# Designing a minibinder against a Thiotrichaceae PilZ domain

The surface covered by the binder combined a strand near the target's N-terminus, neighbouring strands and loops, and the helical C-terminal end. The target was a PilZ domain-containing protein from Thiotrichaceae, and the binder had 72 residues. All structures and effects on binding came from prediction, and none was measured.

Target sequence: MENEYPPRPPRKELLFYLNILDEKTHEPLGHLVNLSNEGMMIIITDKLSAFQKGQVKNVSLQLPDFDEFTKKFINLQVEIRWMKPDINPTLYRIGCYFVEINSDDLPIIKQVQDVLGF

Starting binder: MFVKVVIDDEGVTVDVRPLGGPNQEAAAEDVRAALERAVEEEGLNTIEELDEVLKDALRANPRKRRAEAAAQ

Predicted structure:
Amino acid sequence: MENEYPPRPPRKELLFYLNILDEKTHEPLGHLVNLSNEGMMIIITDKLSAFQKGQVKNVSLQLPDFDEFTKKFINLQVEIRWMKPDINPTLYRIGCYFVEINSDDLPIIKQVQDVLGF
Amino acid sequence: MFVKVVIDDEGVTVDVRPLGGPNQEAAAEDVRAALERAVEEEGLNTIEELDEVLKDALRANPRKRRAEAAAQ
Repeated sequence: MENEYPPRPPRKELLFYLNILDEKTHEPLGHLVNLSNEGMMIIITDKLSAFQKGQVKNVSLQLPDFDEFTKKFINLQVEIRWMKPDINPTLYRIGCYFVEINSDDLPIIKQVQDVLGF
Repeated sequence: MFVKVVIDDEGVTVDVRPLGGPNQEAAAEDVRAALERAVEEEGLNTIEELDEVLKDALRANPRKRRAEAAAQ
């Protein structure tokens, strides 16, 4: 694949914390930036057209990779409440309200808040 | 808190912002400092290494706040 001439620069590698995925397709939707018992704020780097105020979405929230968490993800149903541009014009902030939370997941959401300082 | 780390041919860039609110300002600064130290002083430059630094910094912030409160 690579040749004897200097290779093209390698593709950049990115680390984000934490991922929000489409529950069905597992495609990345955005990244968690705030979490409460009632909802969350995420930041997106891609097309804003995937989100509409009032829309209900089924998403998977990535959990911290710490010993306290035995699951890697929890599934949540959220309603998109607002969308605002970030100071960085390539980013948008999305505010979501939880429509339905599995009662087994509420302690996990609180645990994430405790660990991450929410 | 927003955390973004970019690793490329120019080096490692760290972006940490307390987007969850002012209560996160101290935690975000601690996370930023830990990642920057890892890059600048320890020379860490892989996703695996920096992910571990990030996890350690995130885990430590609640403990530091509790320890500081207990010392009062």

Each step mutated the running best, which was replaced only when predicted binding improved.

## The binder's first strand, second helix and loops

In step 1, the loop mutation N23→G was predicted to be neutral for binding. The starting design had no reliable placement on the target, and the added flexibility of glycine did not supply one.

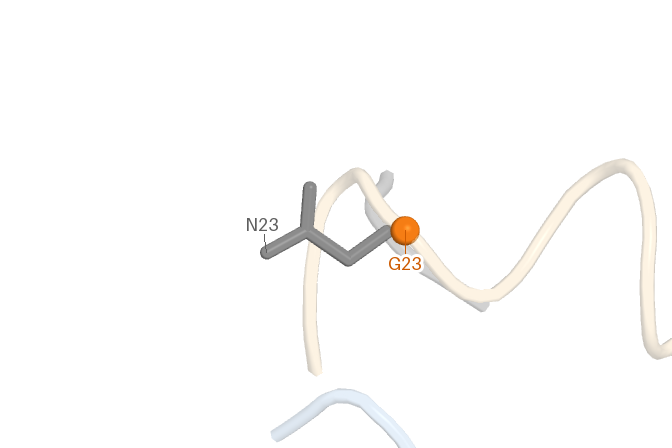
N23→G, with no target residue near enough to draw; close-ups show old side chains in gray, new ones in orange and target residues in blue. Here and below, any dashes link polar atoms that lie close in one sampled model; the text follows the consensus of the predictions, so the two can differ.

Step 2 made I47→P in helix 2, and predicted binding held steady. Proline often disrupts helices, but with neither version convincingly docked, this said little about the position's tolerance.

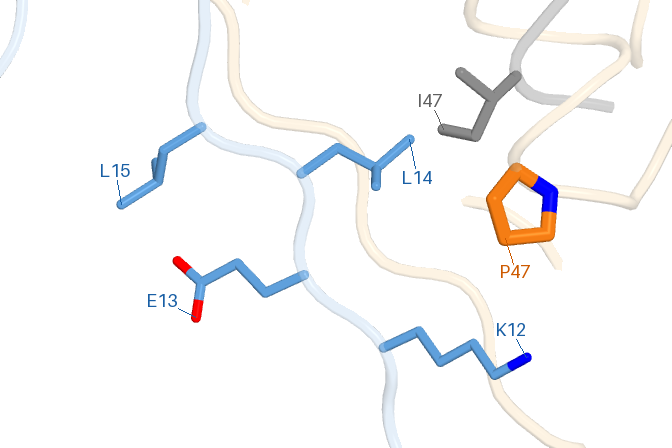
I47→P with target residues K12, E13, L14 and L15.

Bearing V6→I in strand 1, the step 3 binder had unchanged predicted strength. The slightly larger side chain left the placement unresolved.

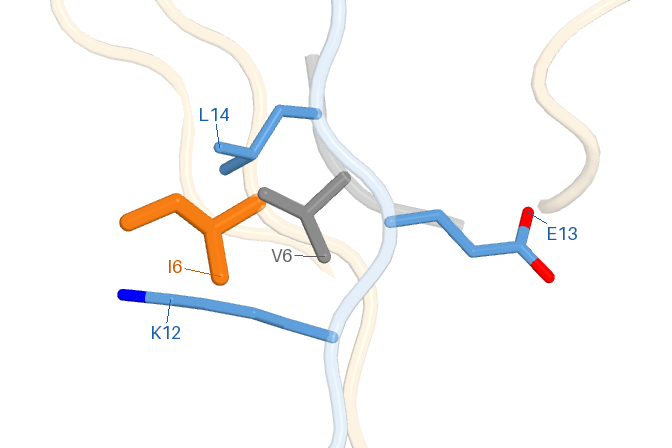
V6→I with target residues K12, E13 and L14.

In step 4, K55→E in helix 2 was predicted to be neutral. Reversing the charge still gave no trustworthy complex, so the starting design remained the running best.

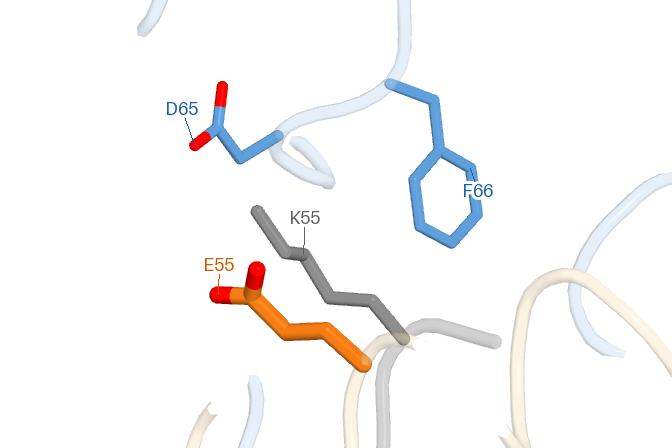
K55→E with target residues D65 and F66.

Step 5 made D51→M in helix 2, and predicted binding improved. A credible pose emerged, with the methionine resting against target L14. Aspartate is costly to bury beside a leucine, whereas a flexible nonpolar chain can mould around it, which probably explained the gain. M51 was carried forward.

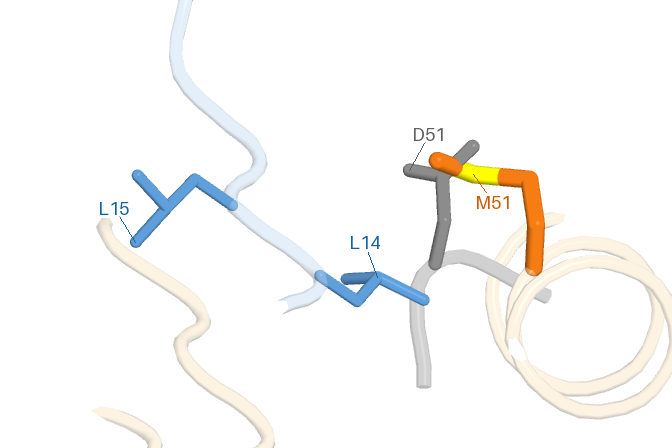
D51→M with target residues L14 and L15.

With M1→V at its N-terminus, the step 6 binder was expected to bind about as strongly. Methionine had only grazed target F16, Y17, L116 and F118, and valine grazed F16 and L116. New contacts elsewhere, including a backbone hydrogen bond from binder G20 to target V33, brought no net benefit, and M1 stayed.

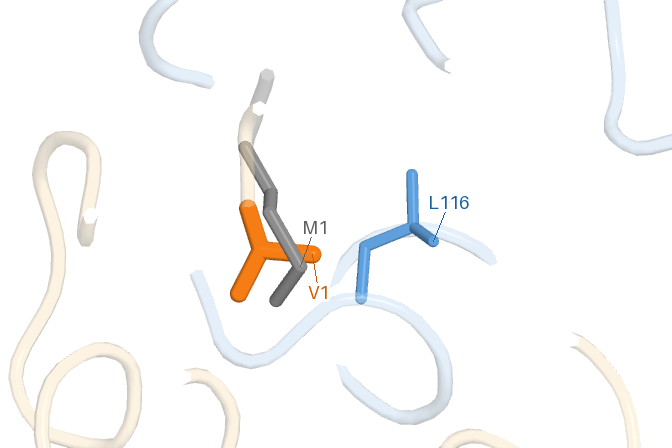
M1→V with target residue L116.

In step 7, F2→N + R66→G was predicted to be detrimental. In strand 1, F2 had lain against target L15 and Y17, while R66 in helix 2 had formed a salt bridge with target D114. Afterwards the pose was no longer dependable. Losing the aromatic ring, losing the charge or loosening the helix could each have been responsible.

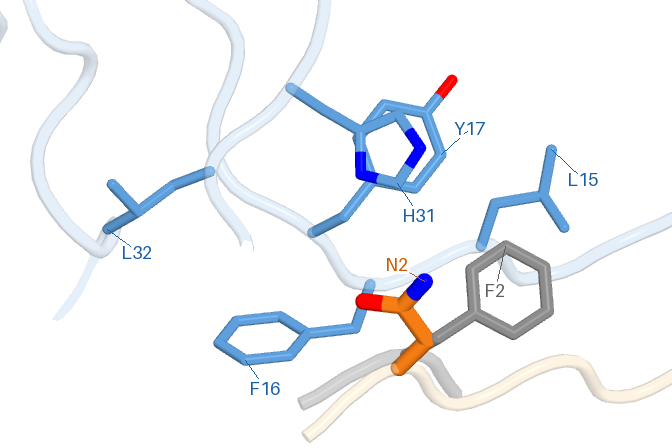
F2→N with target residues L15, F16, Y17, H31 and L32.

## Around target V33 and the flanks of the strand

Step 8 made the loop mutation L19→E, and predicted binding improved. Leucine had simply leaned on target V33. Glutamate kept that contact and added a hydrogen bond to target H31, plus one involving backbone with target R93. A long side chain with a polar tip seemed to suit this partly polar spot, and E19 was kept.

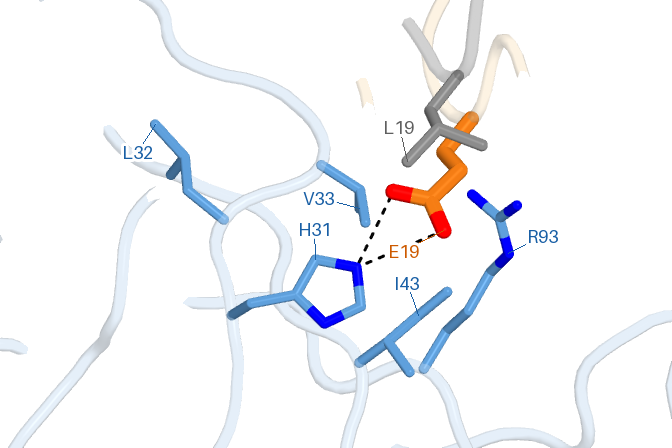
L19→E with target residues H31, L32, V33, I43 and R93.

Carrying K55→F, the step 9 binder was predicted to bind less strongly. Lysine had hydrogen-bonded to the backbone of target D65 and lain along F66. Phenylalanine touched both but could not make that bond.

The binder also slid into a second pose. Its F2 left target L15 and Y17 for V33 and I43, and backbone pairing between binder V3 and target F16 gave way to pairing between binder M1 and target V33. The lost bond or the rearrangement may have caused the decline.

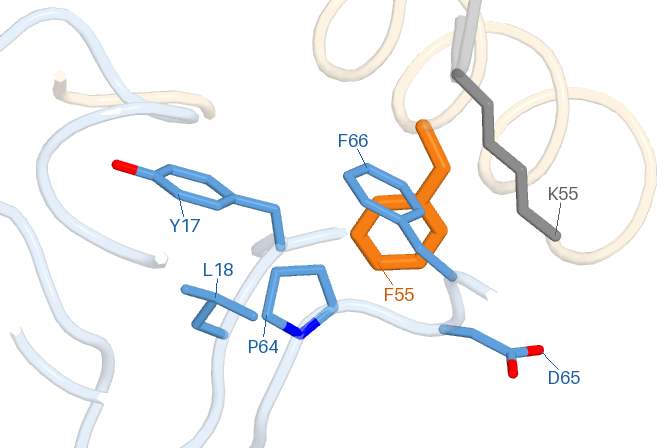
K55→F with target residues Y17, L18, P64, D65 and F66.

In step 10, D8→Y in strand 1 was predicted to be neutral. Contact moved from target R11 to P10, and binder K4 no longer sat near the like charge of R11. Apparently one peripheral contact was about as useful as the other, and D8 stayed.

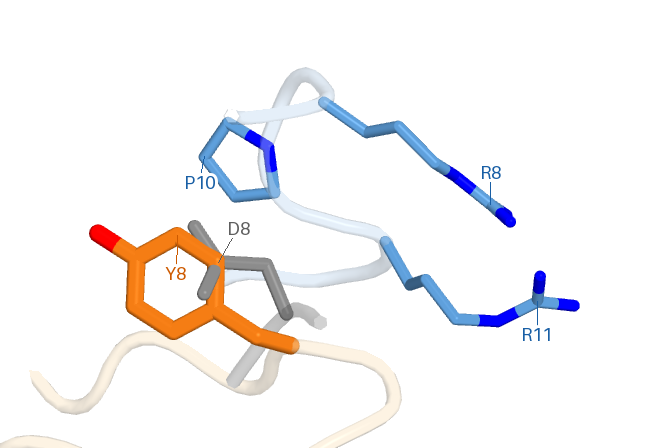
D8→Y with target residues R8, P10 and R11.

Step 11 made E19→D, and predicted binding deteriorated. Aspartate still touched target V33 but lost the hydrogen bonds with H31 and R93. Since the charge was the same, glutamate's advantage here probably depended on its reach.

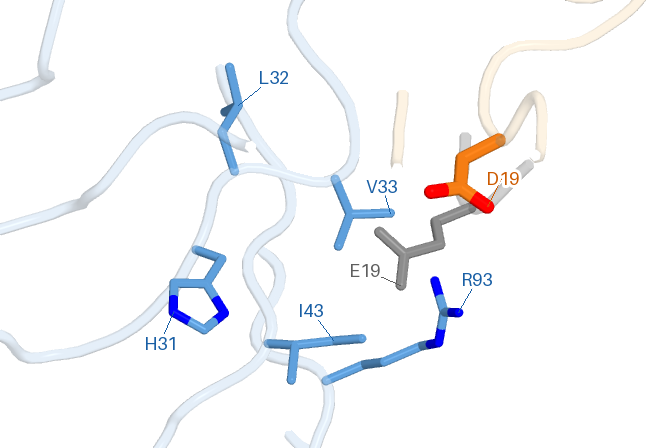
E19→D with target residues H31, L32, V33, I43 and R93.

Given N23→G again in step 12, the binder showed no clear change in predicted strength. Asparagine had rested against target G117, which glycine only brushed. That contact seemed to contribute little in this design, and N23 was retained.

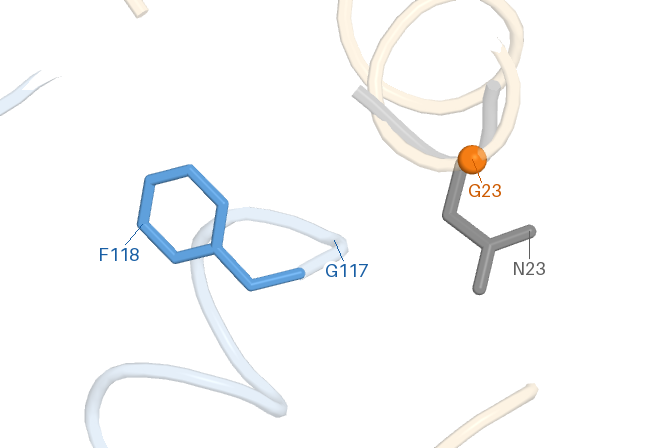
N23→G with target residues G117 and F118.

## The target's C-terminal end and nearby surfaces

In step 13, P62→F in helix 2 was predicted to be beneficial. Proline had made no consistent contact, while phenylalanine nestled among target F66, E68, F69, D114 and V115. The ring plausibly covered a partly hydrophobic patch, and removing proline may also have steadied the helix. The binder moved into the second pose from step 9, so that pose was not inherently unfavorable. F62 was carried forward.

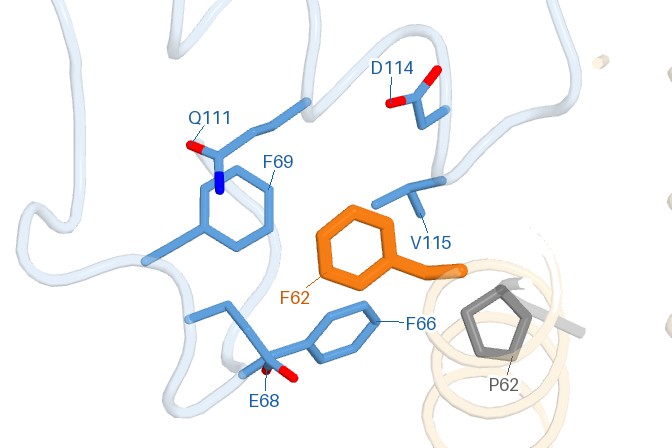
P62→F with target residues F66, E68, F69, Q111, D114 and V115.

Step 14 made Q24→M in helix 1, and predicted binding fell sharply. Glutamine had hydrogen-bonded to the backbone of target L116. Methionine kept the backbone bond with target G117 and lay against L116 and F118, but had no amide to offer. The likely lesson was that exposed backbone at the end of the target's helix needed a polar partner more than nonpolar cover.

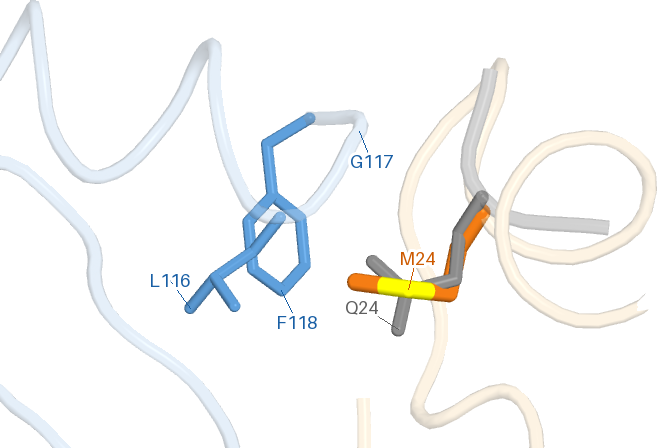
Q24→M with target residues L116, G117 and F118.

With F62→R, the step 15 binder was expected to bind more weakly. Arginine still touched target D114 and V115 but lost F66, E68 and F69, and the binder returned to its first pose. No salt bridge formed despite the acidic neighbours, suggesting that this site valued an aromatic ring above a complementary charge.

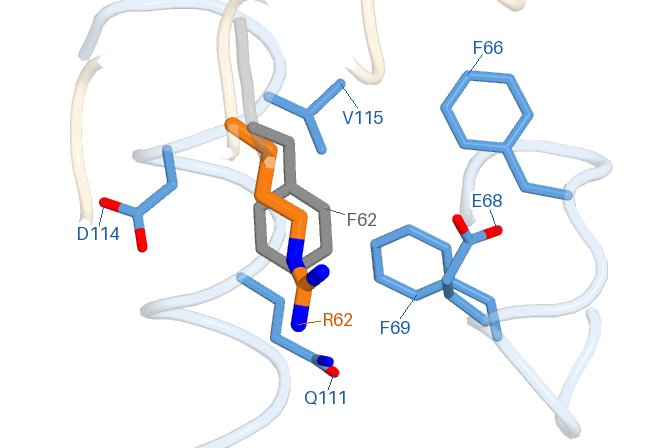
F62→R with target residues F66, E68, F69, Q111, D114 and V115.

In step 16, the loop mutations E19→L + N45→D were predicted to be beneficial together. E19 had by then formed a salt bridge with target R93 and touched V33 and F118, whereas leucine kept only V33. N45 had a hydrogen bond involving backbone with target R11, whereas aspartate merely skimmed K12.

These local losses did not explain the gain. However, the first pose returned, restoring binder F2 against target L15 and Y17 and the pairing of binder V3 with target F16. Both mutations were kept, undoing step 8, though neither could be credited alone.

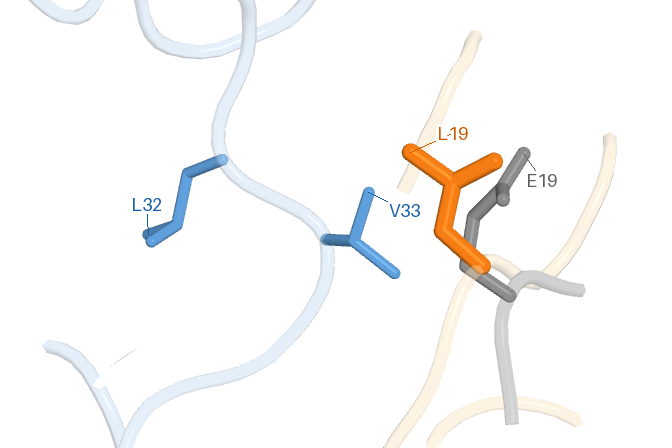
E19→L with target residues L32 and V33.

## The paired strands and the loop by target G117

Step 17 made F2→Y + I47→Y, and predicted binding deteriorated. Y2 kept the contacts with target L15 and Y17. I47 had spanned target K12, E13 and L14, but Y47 reached only L14. A new salt bridge between binder D45 and target K12 did not compensate. Poorer fit at position 47 was a plausible cause, although the added hydroxyl at position 2 could also have mattered.

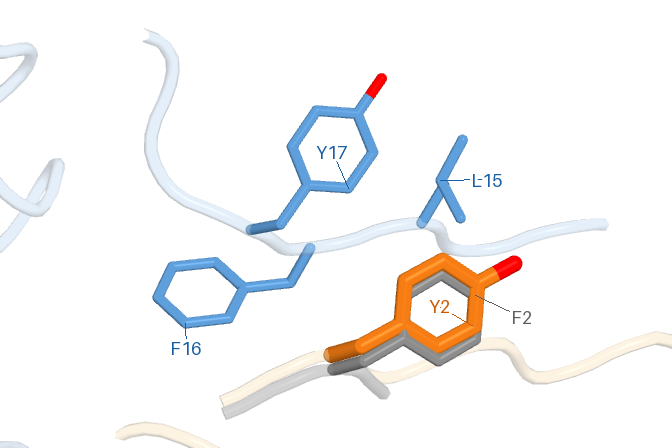
F2→Y with target residues L15, F16 and Y17.

Bearing N23→G once more, the step 18 binder was predicted to bind far less strongly. N23 now both rested against target G117 and shared a backbone hydrogen bond with it, while glycine made only glancing contact. Binder P22 also lost target F118, and binder R65 lost its bond to the backbone of target D114, despite extra contacts for binder F62.

Glycine can make the same backbone bonds, so the problem was probably a loosened loop. Unlike in steps 1 and 12, there was now a well-anchored loop to disturb.

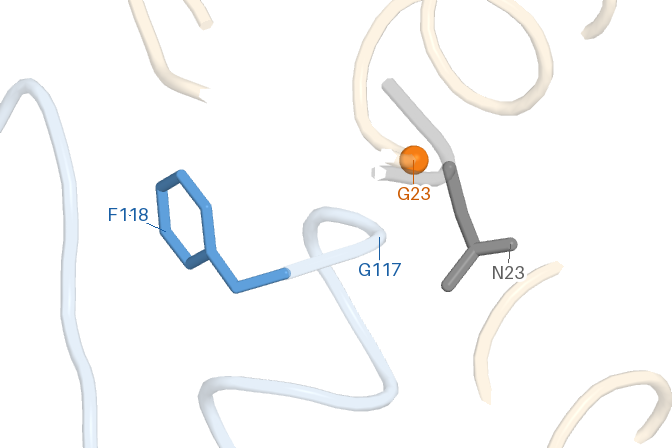
N23→G with target residues G117 and F118.

In step 19, K4→W in strand 1 was predicted to be strongly detrimental. Lysine had lain across target E13 and L15, albeit near the positive R11. Tryptophan contacted K12 and L14 instead, and the pose shifted. Binder F2 moved to target L14, V33 and I43, and binder V3 lost its pairing with target F16. The bulky ring presumably did not fit the existing strand alignment.

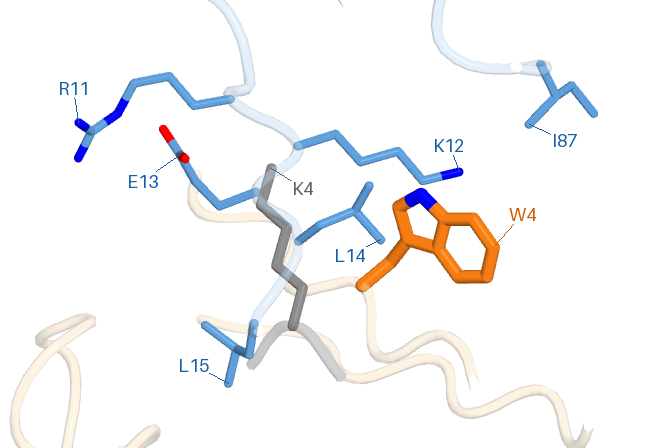
K4→W with target residues R11, K12, E13, L14, L15 and I87.

## What this target wants from a binder

The overall best came from step 16 and differed from the start by N45→D + D51→M + P62→F. Its interface was modelled with confidence, and its predicted binding was far better than the starting design's.

Final binder: MFVKVVIDDEGVTVDVRPLGGPNQEAAAEDVRAALERAVEEEGLDTIEELMEVLKDALRANFRKRRAEAAAQ

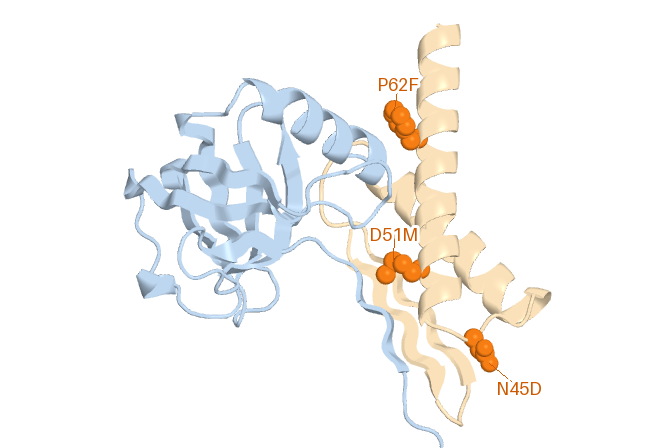
The final complex, with the target in pale blue, the binder in pale orange and side chains that differ from the start as orange spheres.

The predictions favored a binder strand paired with the target's, with V3, V5 and I7 bonding through backbone to target F16, L14 and K12. Aromatic F2 covered target L15 and Y17, and slender K4 suited its site much better than tryptophan.

Along helix 2, they favored nonpolar side chains: I47 and M51 against target L14, L54 and L58 against F16, and F62 by the C-terminal helix. The ring at 62 outperformed proline and arginine, although it touched only target D114 in the final model. Polar residues lined the border, with binder K55 bonding to the backbone of target D65, and binder D9 and R59 forming salt bridges with target R8 and E68.

At the target's C-terminal end, the predictions favored N23 and Q24 hydrogen-bonding to the backbone of G117 and L116. Binder position 19, beside target V33, depended on context, with both leucine and glutamate appearing in improved designs. The changes to avoid were aromatic bulk at binder positions 4 and 55, aspartate at 19 or 51, methionine in place of the amide at 24, and glycine at 23 once that loop was anchored.